The target is a DUF1871 domain-containing protein from Paenibacillus: MTANFYKIQEIINEWNPIEIEPLLDDEYSFEVEYIVEFISEQKTGLTLLALRETINEVFNQEFERFYTQSEQTLDIAKKIMHVCL

The starting antibody Fv, with heavy (HC) and light (LC) chains each numbered sequentially, is: VH: EVQLVESGGGLVQPGGSLRLSCAASGFTFSKYWMNWVRQAPGKGLEWVGEIRTKPHGYTTHYAESVKGRFTISRDDSKNSLYLQMNSLKTEDTAVYYCAREGLEVIAPGEFTATLDPWGQGTTVTVSS VL: DIVMTQTPLSLSVTPGQPASISCKSSQSIVSRRGITYFNWVLQKPGQSPQRLIYEMSNQLSGVPDRFSGSGSGTDFTLKISRVEAEDVGVYYCMQLRGPPTFGQGTKLEIK

This is the structural model for those sequences.
Amino acid sequence: MTANFYKIQEIINEWNPIEIEPLLDDEYSFEVEYIVEFISEQKTGLTLLALRETINEVFNQEFERFYTQSEQTLDIAKKIMHVCL
Amino acid sequence: EVQLVESGGGLVQPGGSLRLSCAASGFTFSKYWMNWVRQAPGKGLEWVGEIRTKPHGYTTHYAESVKGRFTISRDDSKNSLYLQMNSLKTEDTAVYYCAREGLEVIAPGEFTATLDPWGQGTTVTVSS
Amino acid sequence: DIVMTQTPLSLSVTPGQPASISCKSSQSIVSRRGITYFNWVLQKPGQSPQRLIYEMSNQLSGVPDRFSGSGSGTDFTLKISRVEAEDVGVYYCMQLRGPPTFGQGTKLEIK
């Protein structure tokens, strides 16, 4: 499986879970890199659940109370998996 | 111009109820968390509670001193924030302010969390 | 809850002289990510609170240049290089990393 930083960045920026205004293209770069690195390290294959938990982990770590875990994160994980052929 | 205007304060007896409103204008109300903060006569500022936005499930959080007695709600279609106060006590006597919460971009990759603006306040007096 | 401790609680200053207000938090309120959870709030006599708009660094926006802020994860200082009559009021530090909490306030007066 191949992670594409810029495709994942586009998904995360469109989602904008912290509601940053104005949102620069690289505002979530650390979070995107975290996700890309996780995907690249998957030895047994990427699962939807593992990806969702990783997204929750990095956003909770970096944004704390400003991030709320929700069903939207599952939808974002699905979109990311779709672009990681 | 960004504005918050509180209303609904008044005199109420202990054990009574009162509902405060905060009307917002000049910004996209539905995109911001909202807070109630109070100030007892001659005292400092005390946070009362918050309500988050729709993407955050409209969740609410309260200071321990008001939990179970106060309820915060919002109506995004009316740009309005509410505070329902039940089982009022004399120590609830204060000026009640609404305040907008958000992250402001200071520089690329740098943000400040802030309460801004504040309304002018509405006075609640709980007395026999 | 994160406790914010302000010193001094009262400050009486001759016009034109400097003033300094300190605030200490019980936990770090600045993240590595670049989120500053710390603010100074001013309540002038007879008015509602208002945010002093400034960064944690020495760069201030929307505030007279005689005000400067500095700090690190738990220790924060507001300085006024030359106090003027319009600066009187109560200054509160505030954190937003956890449930919002405020310092006790520092009353600034002119003597």

All structures and binding outcomes here are computed predictions, not laboratory measurements.

What happens if we swap HC tryptophan 33 to valine and LC arginines 33 and 97 to tryptophan? Predicted binding is weaker. Originally, HC Trp33 rests against target Arg65 and Phe66, while the arginines form salt bridges with target Glu31 and Glu64, respectively. Losing those pairings may hurt, but the variant cannot be placed reliably. The starting design remains our template, the best so far.

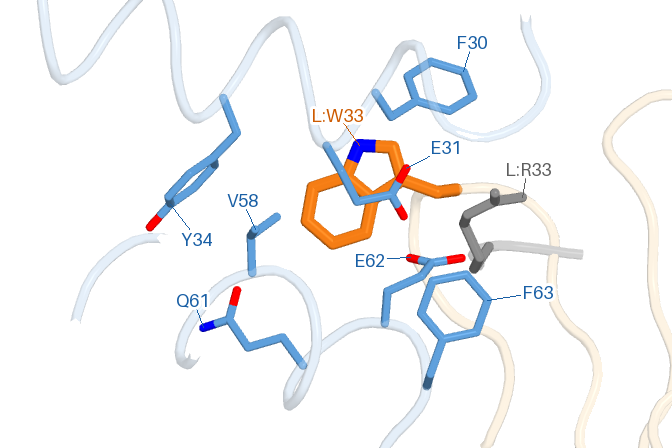
LC arginine 33 (gray) to tryptophan (orange), with target residues in blue, including Glu31, Glu62 and Phe63. Only one of the repeated predictions is pictured each time, with dashes for its possible hydrogen bonds; the text goes by what most predictions agree on, which may be fewer bonds.

What about LC arginine 32 to asparagine, arginine 33 to tyrosine and glycine 98 to leucine? This underperforms in silico. No dependable structure emerges, though removing the positive partners of target Glu62 and Glu31 is a plausible cause.

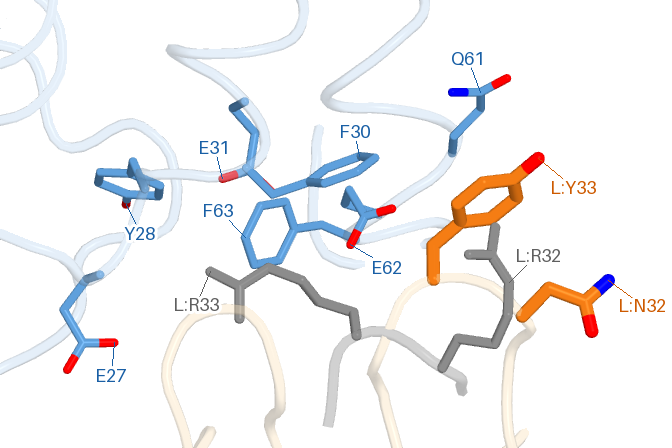
LC arginine 32 to asparagine and arginine 33 to tyrosine, near target Glu27, Glu31 and Glu62.

How does HC arginine 52 to tryptophan fare with LC arginine 97 to methionine? The modelled interaction gets weaker. HC Arg52 donates a hydrogen bond to the target's Arg65 backbone, and LC Arg97 pairs with target Glu64. Greasier side chains probably suit these jobs poorly, but their placement is uncertain.

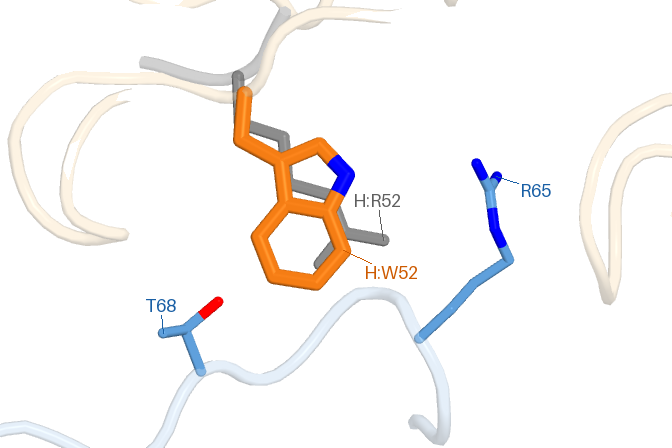
HC arginine 52 to tryptophan, overlaid on the template's pose beside target Arg65 and Thr68.

What if we swap HC tryptophan 33 to tyrosine, leucine 103 to isoleucine and alanine 113 to valine? This step is expected to reduce affinity. All three original residues touch target Phe66, so the fit around that ring may be sensitive to shape. There is no trustworthy pose to confirm it.

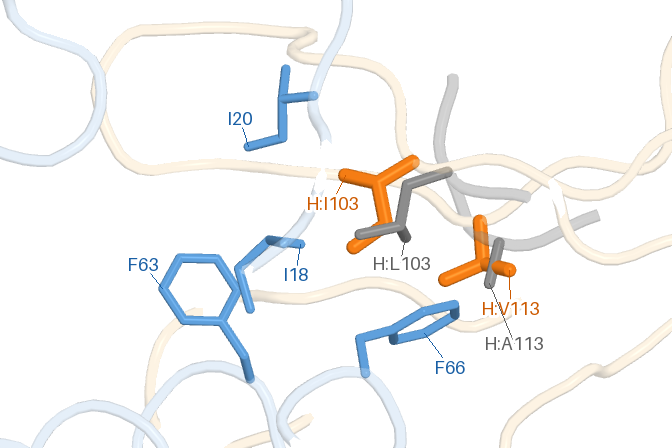
HC leucine 103 to isoleucine and alanine 113 to valine, with target Ile18, Ile20, Phe63 and Phe66.

Where do LC leucine 96 to aspartate and arginine 97 to histidine take us? Predicted binding is about the same, so the template stays. LC Asp96 keeps the backbone hydrogen bond to target Arg65 and adds a salt bridge. LC His97 trades a salt bridge with target Glu64 for hydrogen bonding and packing. Gain and loss may cancel.

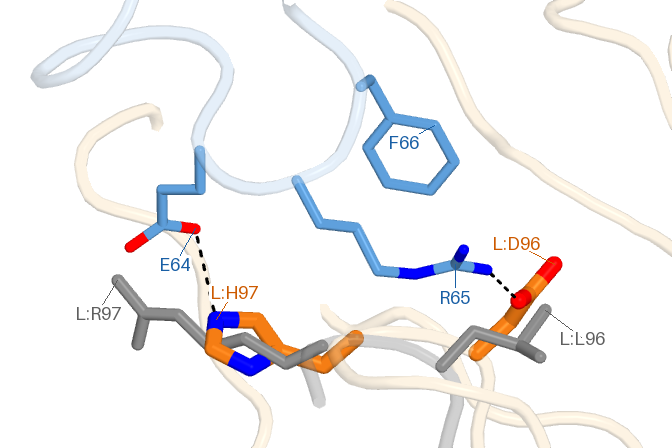
LC leucine 96 to aspartate and arginine 97 to histidine, beside target Glu64, Arg65 and Phe66.

What would you expect from HC histidine 56 to arginine, HC alanine 113 to valine and LC arginine 33 to glutamine? The variant is inferior by the score. In the template, these positions contact target Thr68, Phe66 and Glu31, among others. Glutamine cannot keep the Glu31 salt bridge, but without a reliable structure the cause stays open.

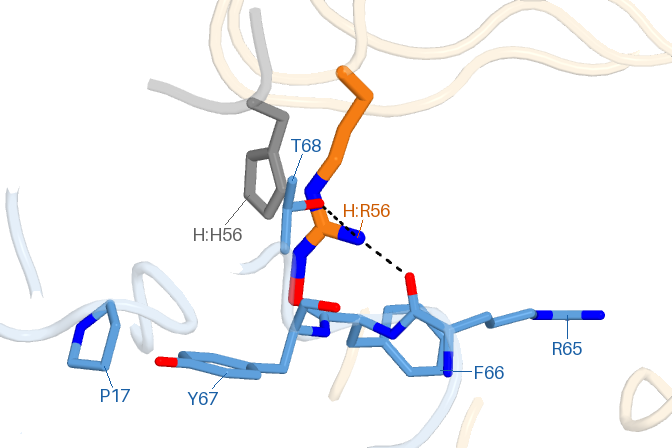
HC histidine 56 to arginine, near target Pro17, Tyr67 and Thr68.

And HC tryptophan 33 to leucine with LC arginine 97 to tyrosine? They leave predicted binding roughly level and are not kept. HC Leu33 still touches target Arg65 but leaves Phe66, and the salt bridges from LC 97 to target Glu64 and HC Glu50 to target Arg65 disappear. A new bridge between HC Lys31 and target Glu19 may compensate.

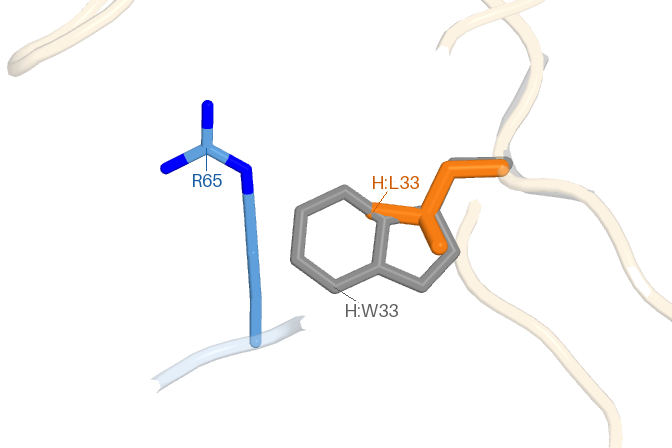
HC tryptophan 33 to leucine beside target Arg65, with the earlier binder overlaid on the new pose.

What follows from HC phenylalanine 111 to leucine and LC isoleucine 35 to glutamine? The pair outperforms in silico and enters the template. Both positions let go of target Phe63, while HC Leu111, in CDR-H3, stays against target Ile20 and Glu27. Elsewhere some contacts lapse, but HC Thr53, His56 and Leu103 reach target Glu19, Pro17 and Ile18, respectively. Perhaps the binder now settles better against that loop.

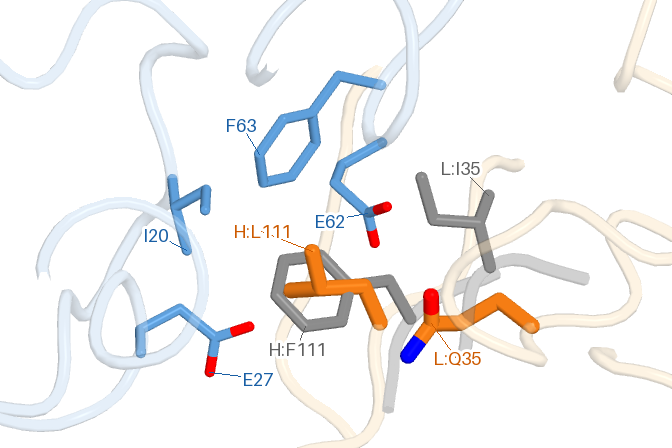
HC phenylalanine 111 to leucine and LC isoleucine 35 to glutamine, with target Ile20, Glu27, Glu62 and Phe63.

How about HC histidine 56 to tyrosine, LC serine 31 to threonine and LC arginine 32 to proline? Predicted binding is weaker than the template's. HC Tyr56 bonds to the target backbone but loses histidine's hydrogen bonds to target Glu19 and Thr68. That may outweigh the added packing of LC Pro32 against target Glu62 and Glu64.

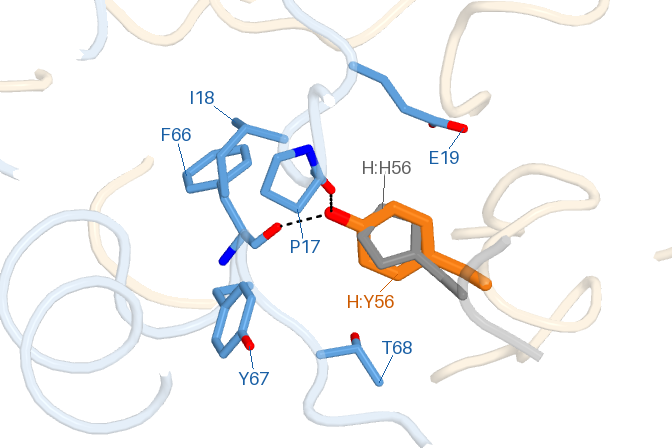
HC histidine 56 to tyrosine, near target Pro17, Glu19, Phe66 and Thr68.

What do HC leucine 103 to methionine, HC leucine 111 to isoleucine and LC leucine 96 to threonine do? The modelled interaction gets much stronger, and all three join the template. HC Met103 keeps target Ile18 and Phe66, adds Ile20, and forms a backbone-to-backbone hydrogen bond with target Glu21. The other swapped positions retain their contacts, and LC Arg32 regains its bridge to target Glu62. Flexible methionine plausibly fills this hydrophobic patch better, although its contribution is not isolated.

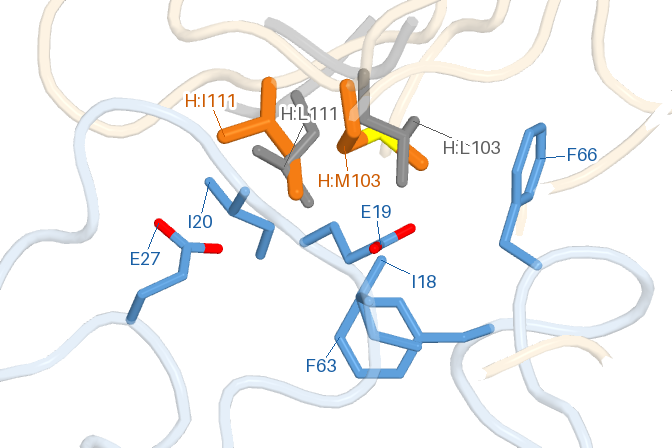
HC leucine 103 to methionine and leucine 111 to isoleucine, among target Ile18, Ile20, Glu27 and Phe66.

Suppose we swap HC glutamate 50 to isoleucine and LC serine 31 to threonine: what then? The design underperforms by a wide margin in silico. HC Ile50 cannot keep the salt bridge to target Arg65, and LC Arg33 loses its bridge to target Glu27, while LC 31 remains peripheral. The missing acid is a reasonable suspect, though an earlier variant lost its bridge with little net effect.

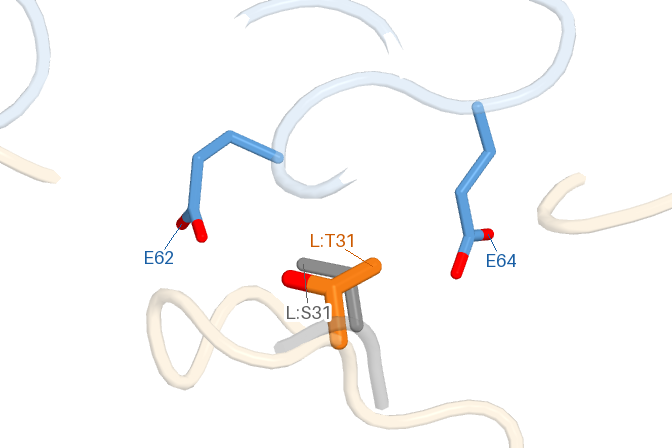
LC serine 31 to threonine, beside target Glu62 and Glu64.

What comes of HC histidine 56 to arginine, HC methionine 103 to isoleucine and LC arginine 97 to lysine? Predicted binding is far weaker. HC Arg56 gains a salt bridge with target Glu19 but abandons Thr68, and LC Lys97 loses the bridge to target Glu64. HC Ile103 keeps methionine's partners. Preserving a charge, then, need not preserve its pairing.

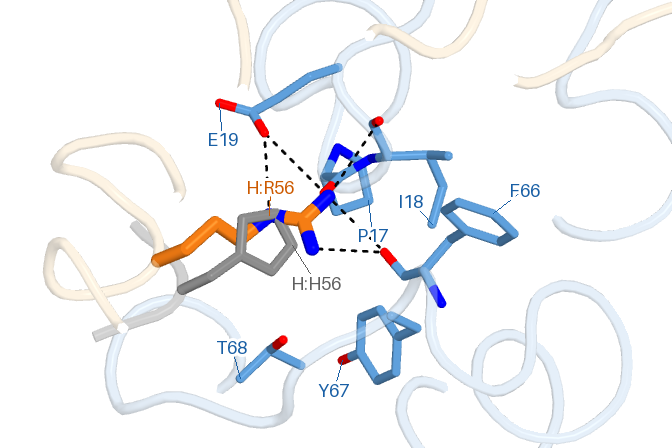
HC histidine 56 to arginine, with target Pro17, Ile18, Glu19, Phe66 and Thr68.

How would you judge HC tryptophan 33 to glutamine, HC arginine 52 to leucine and LC arginine 32 to tyrosine? They are expected to reduce affinity sharply. Both HC positions release target Arg65. LC Tyr32 finds target Phe30 and Tyr34 but replaces the Glu62 salt bridge with a backbone hydrogen bond. The new aromatic packing apparently cannot repay these losses.

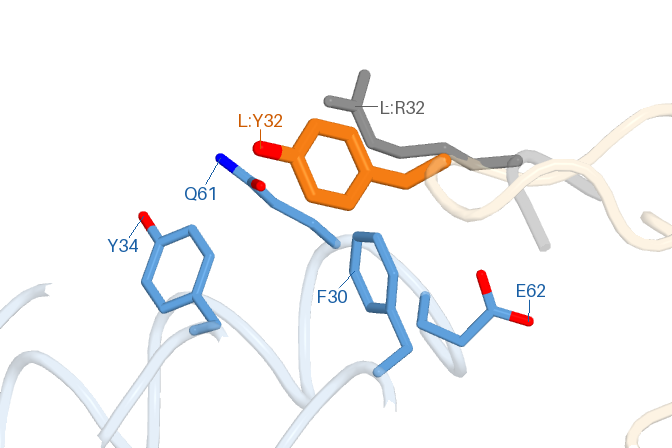
LC arginine 32 to tyrosine, near target Phe30, Tyr34, Gln61 and Glu62.

What is the effect of HC arginine 52 to glutamine with HC glutamate 101 to aspartate? The result is far inferior by the score. Target Arg65 loses both the backbone hydrogen bond from HC 52 and the salt bridge from HC 101. Aspartate keeps the charge but is one carbon shorter, suggesting that reach matters.

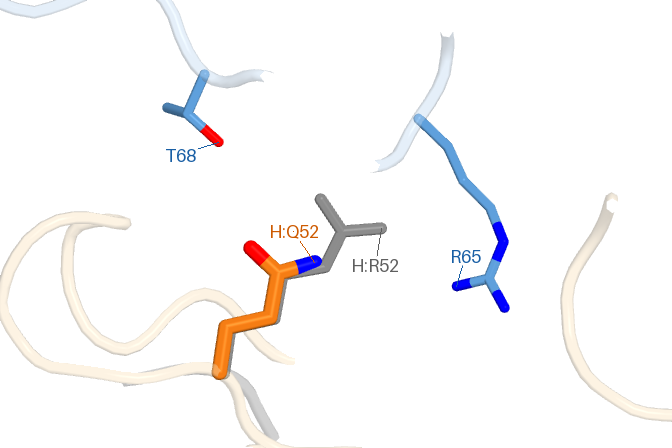
HC arginine 52 to glutamine, beside target Arg65 and Thr68.

What about LC glycine 98 to proline and proline 100 to asparagine, in CDR-L3? The modelled interaction gets much weaker. LC Gly98 bonds to target Arg65 through its backbone, whereas proline restricts the backbone and lacks an amide hydrogen. Either swap could distort the loop, but the variant's pose is too uncertain to tell.

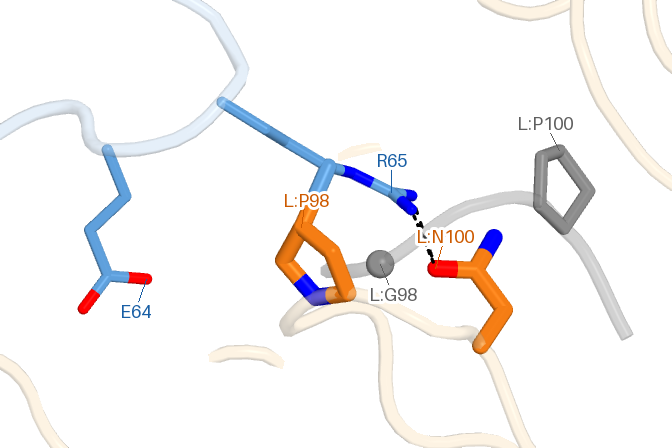
LC glycine 98 to proline and proline 100 to asparagine, near target Glu64 and Arg65.

What happens when we swap LC arginines 32 and 33 to lysine? The variant underperforms in silico. LC Lys32 drops the bridge to target Glu62, and LC Lys33 holds target Glu31 but loses Glu27 and Phe63. Arginine's broad, flat tip probably engages neighbouring partners in a way lysine cannot.

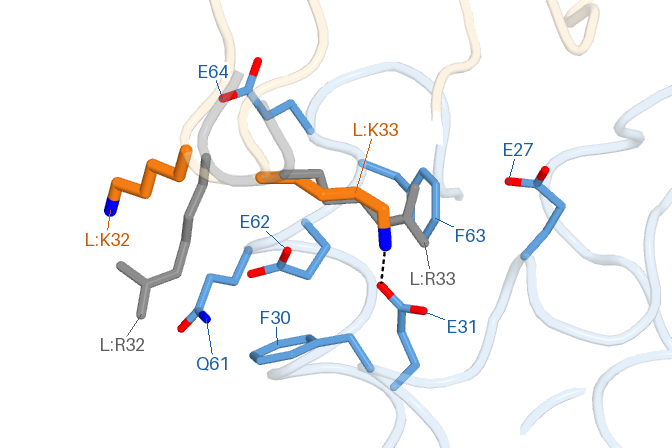
LC arginines 32 and 33 to lysine, with target Glu27, Glu31, Glu62 and Phe63.

How do HC isoleucine 111 to valine, LC arginine 32 to lysine and LC proline 100 to methionine fare? Predicted binding is much weaker. HC Val111 keeps target Ile20 and Glu27 and adds Phe63, while LC Lys32 loses target Gln61 and Glu62. LC 100 only grazes target Arg65 either way. The contacts alone do not explain so large a drop.

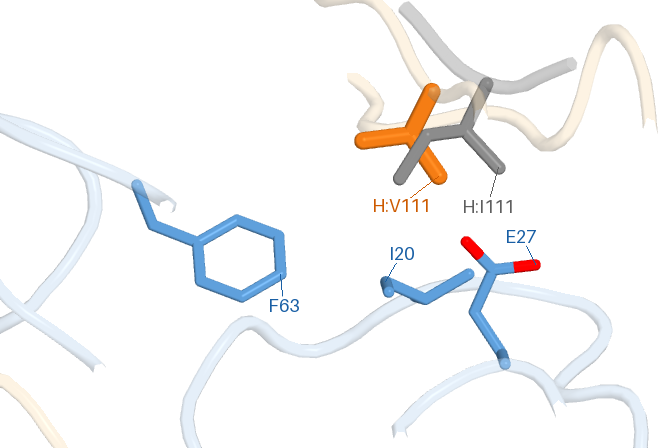
HC isoleucine 111 to valine, beside target Ile20, Glu27 and Phe63.

The best design overall carries HC Met103, HC Ile111, LC Gln35 and LC Thr96, and its predicted binding is far stronger than the starting design's: VH: EVQLVESGGGLVQPGGSLRLSCAASGFTFSKYWMNWVRQAPGKGLEWVGEIRTKPHGYTTHYAESVKGRFTISRDDSKNSLYLQMNSLKTEDTAVYYCAREGMEVIAPGEITATLDPWGQGTTVTVSS VL: DIVMTQTPLSLSVTPGQPASISCKSSQSIVSRRGQTYFNWVLQKPGQSPQRLIYEMSNQLSGVPDRFSGSGSGTDFTLKISRVEAEDVGVYYCMQTRGPPTFGQGTKLEIK

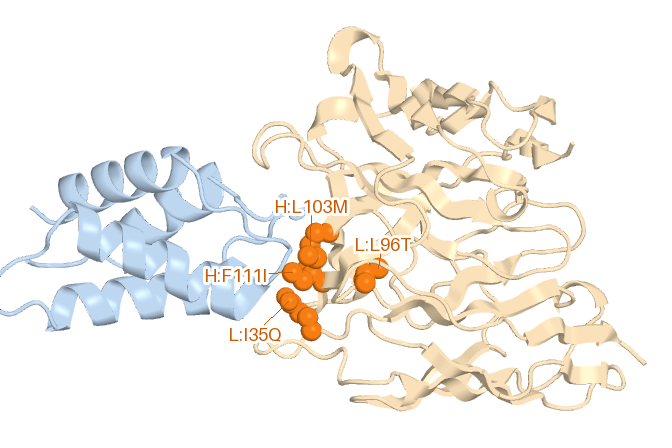
The whole final complex, with the target pale blue, the binder pale orange and side chains changed from the start as orange spheres.

So what does this target want? Every step combines swaps, so preferences at single positions are inferences. The predictions favor surrounding target Arg65 with long acidic side chains at HC 50 and 101, arginine at HC 52, and backbone hydrogen bonds from LC 96 to 98. For target Ile18, Ile20 and Phe66, they favor nonaromatic hydrophobic residues in CDR-H3, namely HC Met103, Ile111 and small Ala113, alongside HC Trp33. They also favor arginines at LC 32 and 33 facing target Glu27, Glu31 and Glu62, and histidine at HC 56 linking target Glu19 and Thr68. LC Arg97 pairs with target Glu64, although some combinations tolerate its replacement.

The same predictions argue against shortening or neutralizing the partners of target Arg65, treating lysine as equivalent to arginine, putting aromatics in place of the CDR-L1 arginines, and disturbing LC Gly98 and Pro100.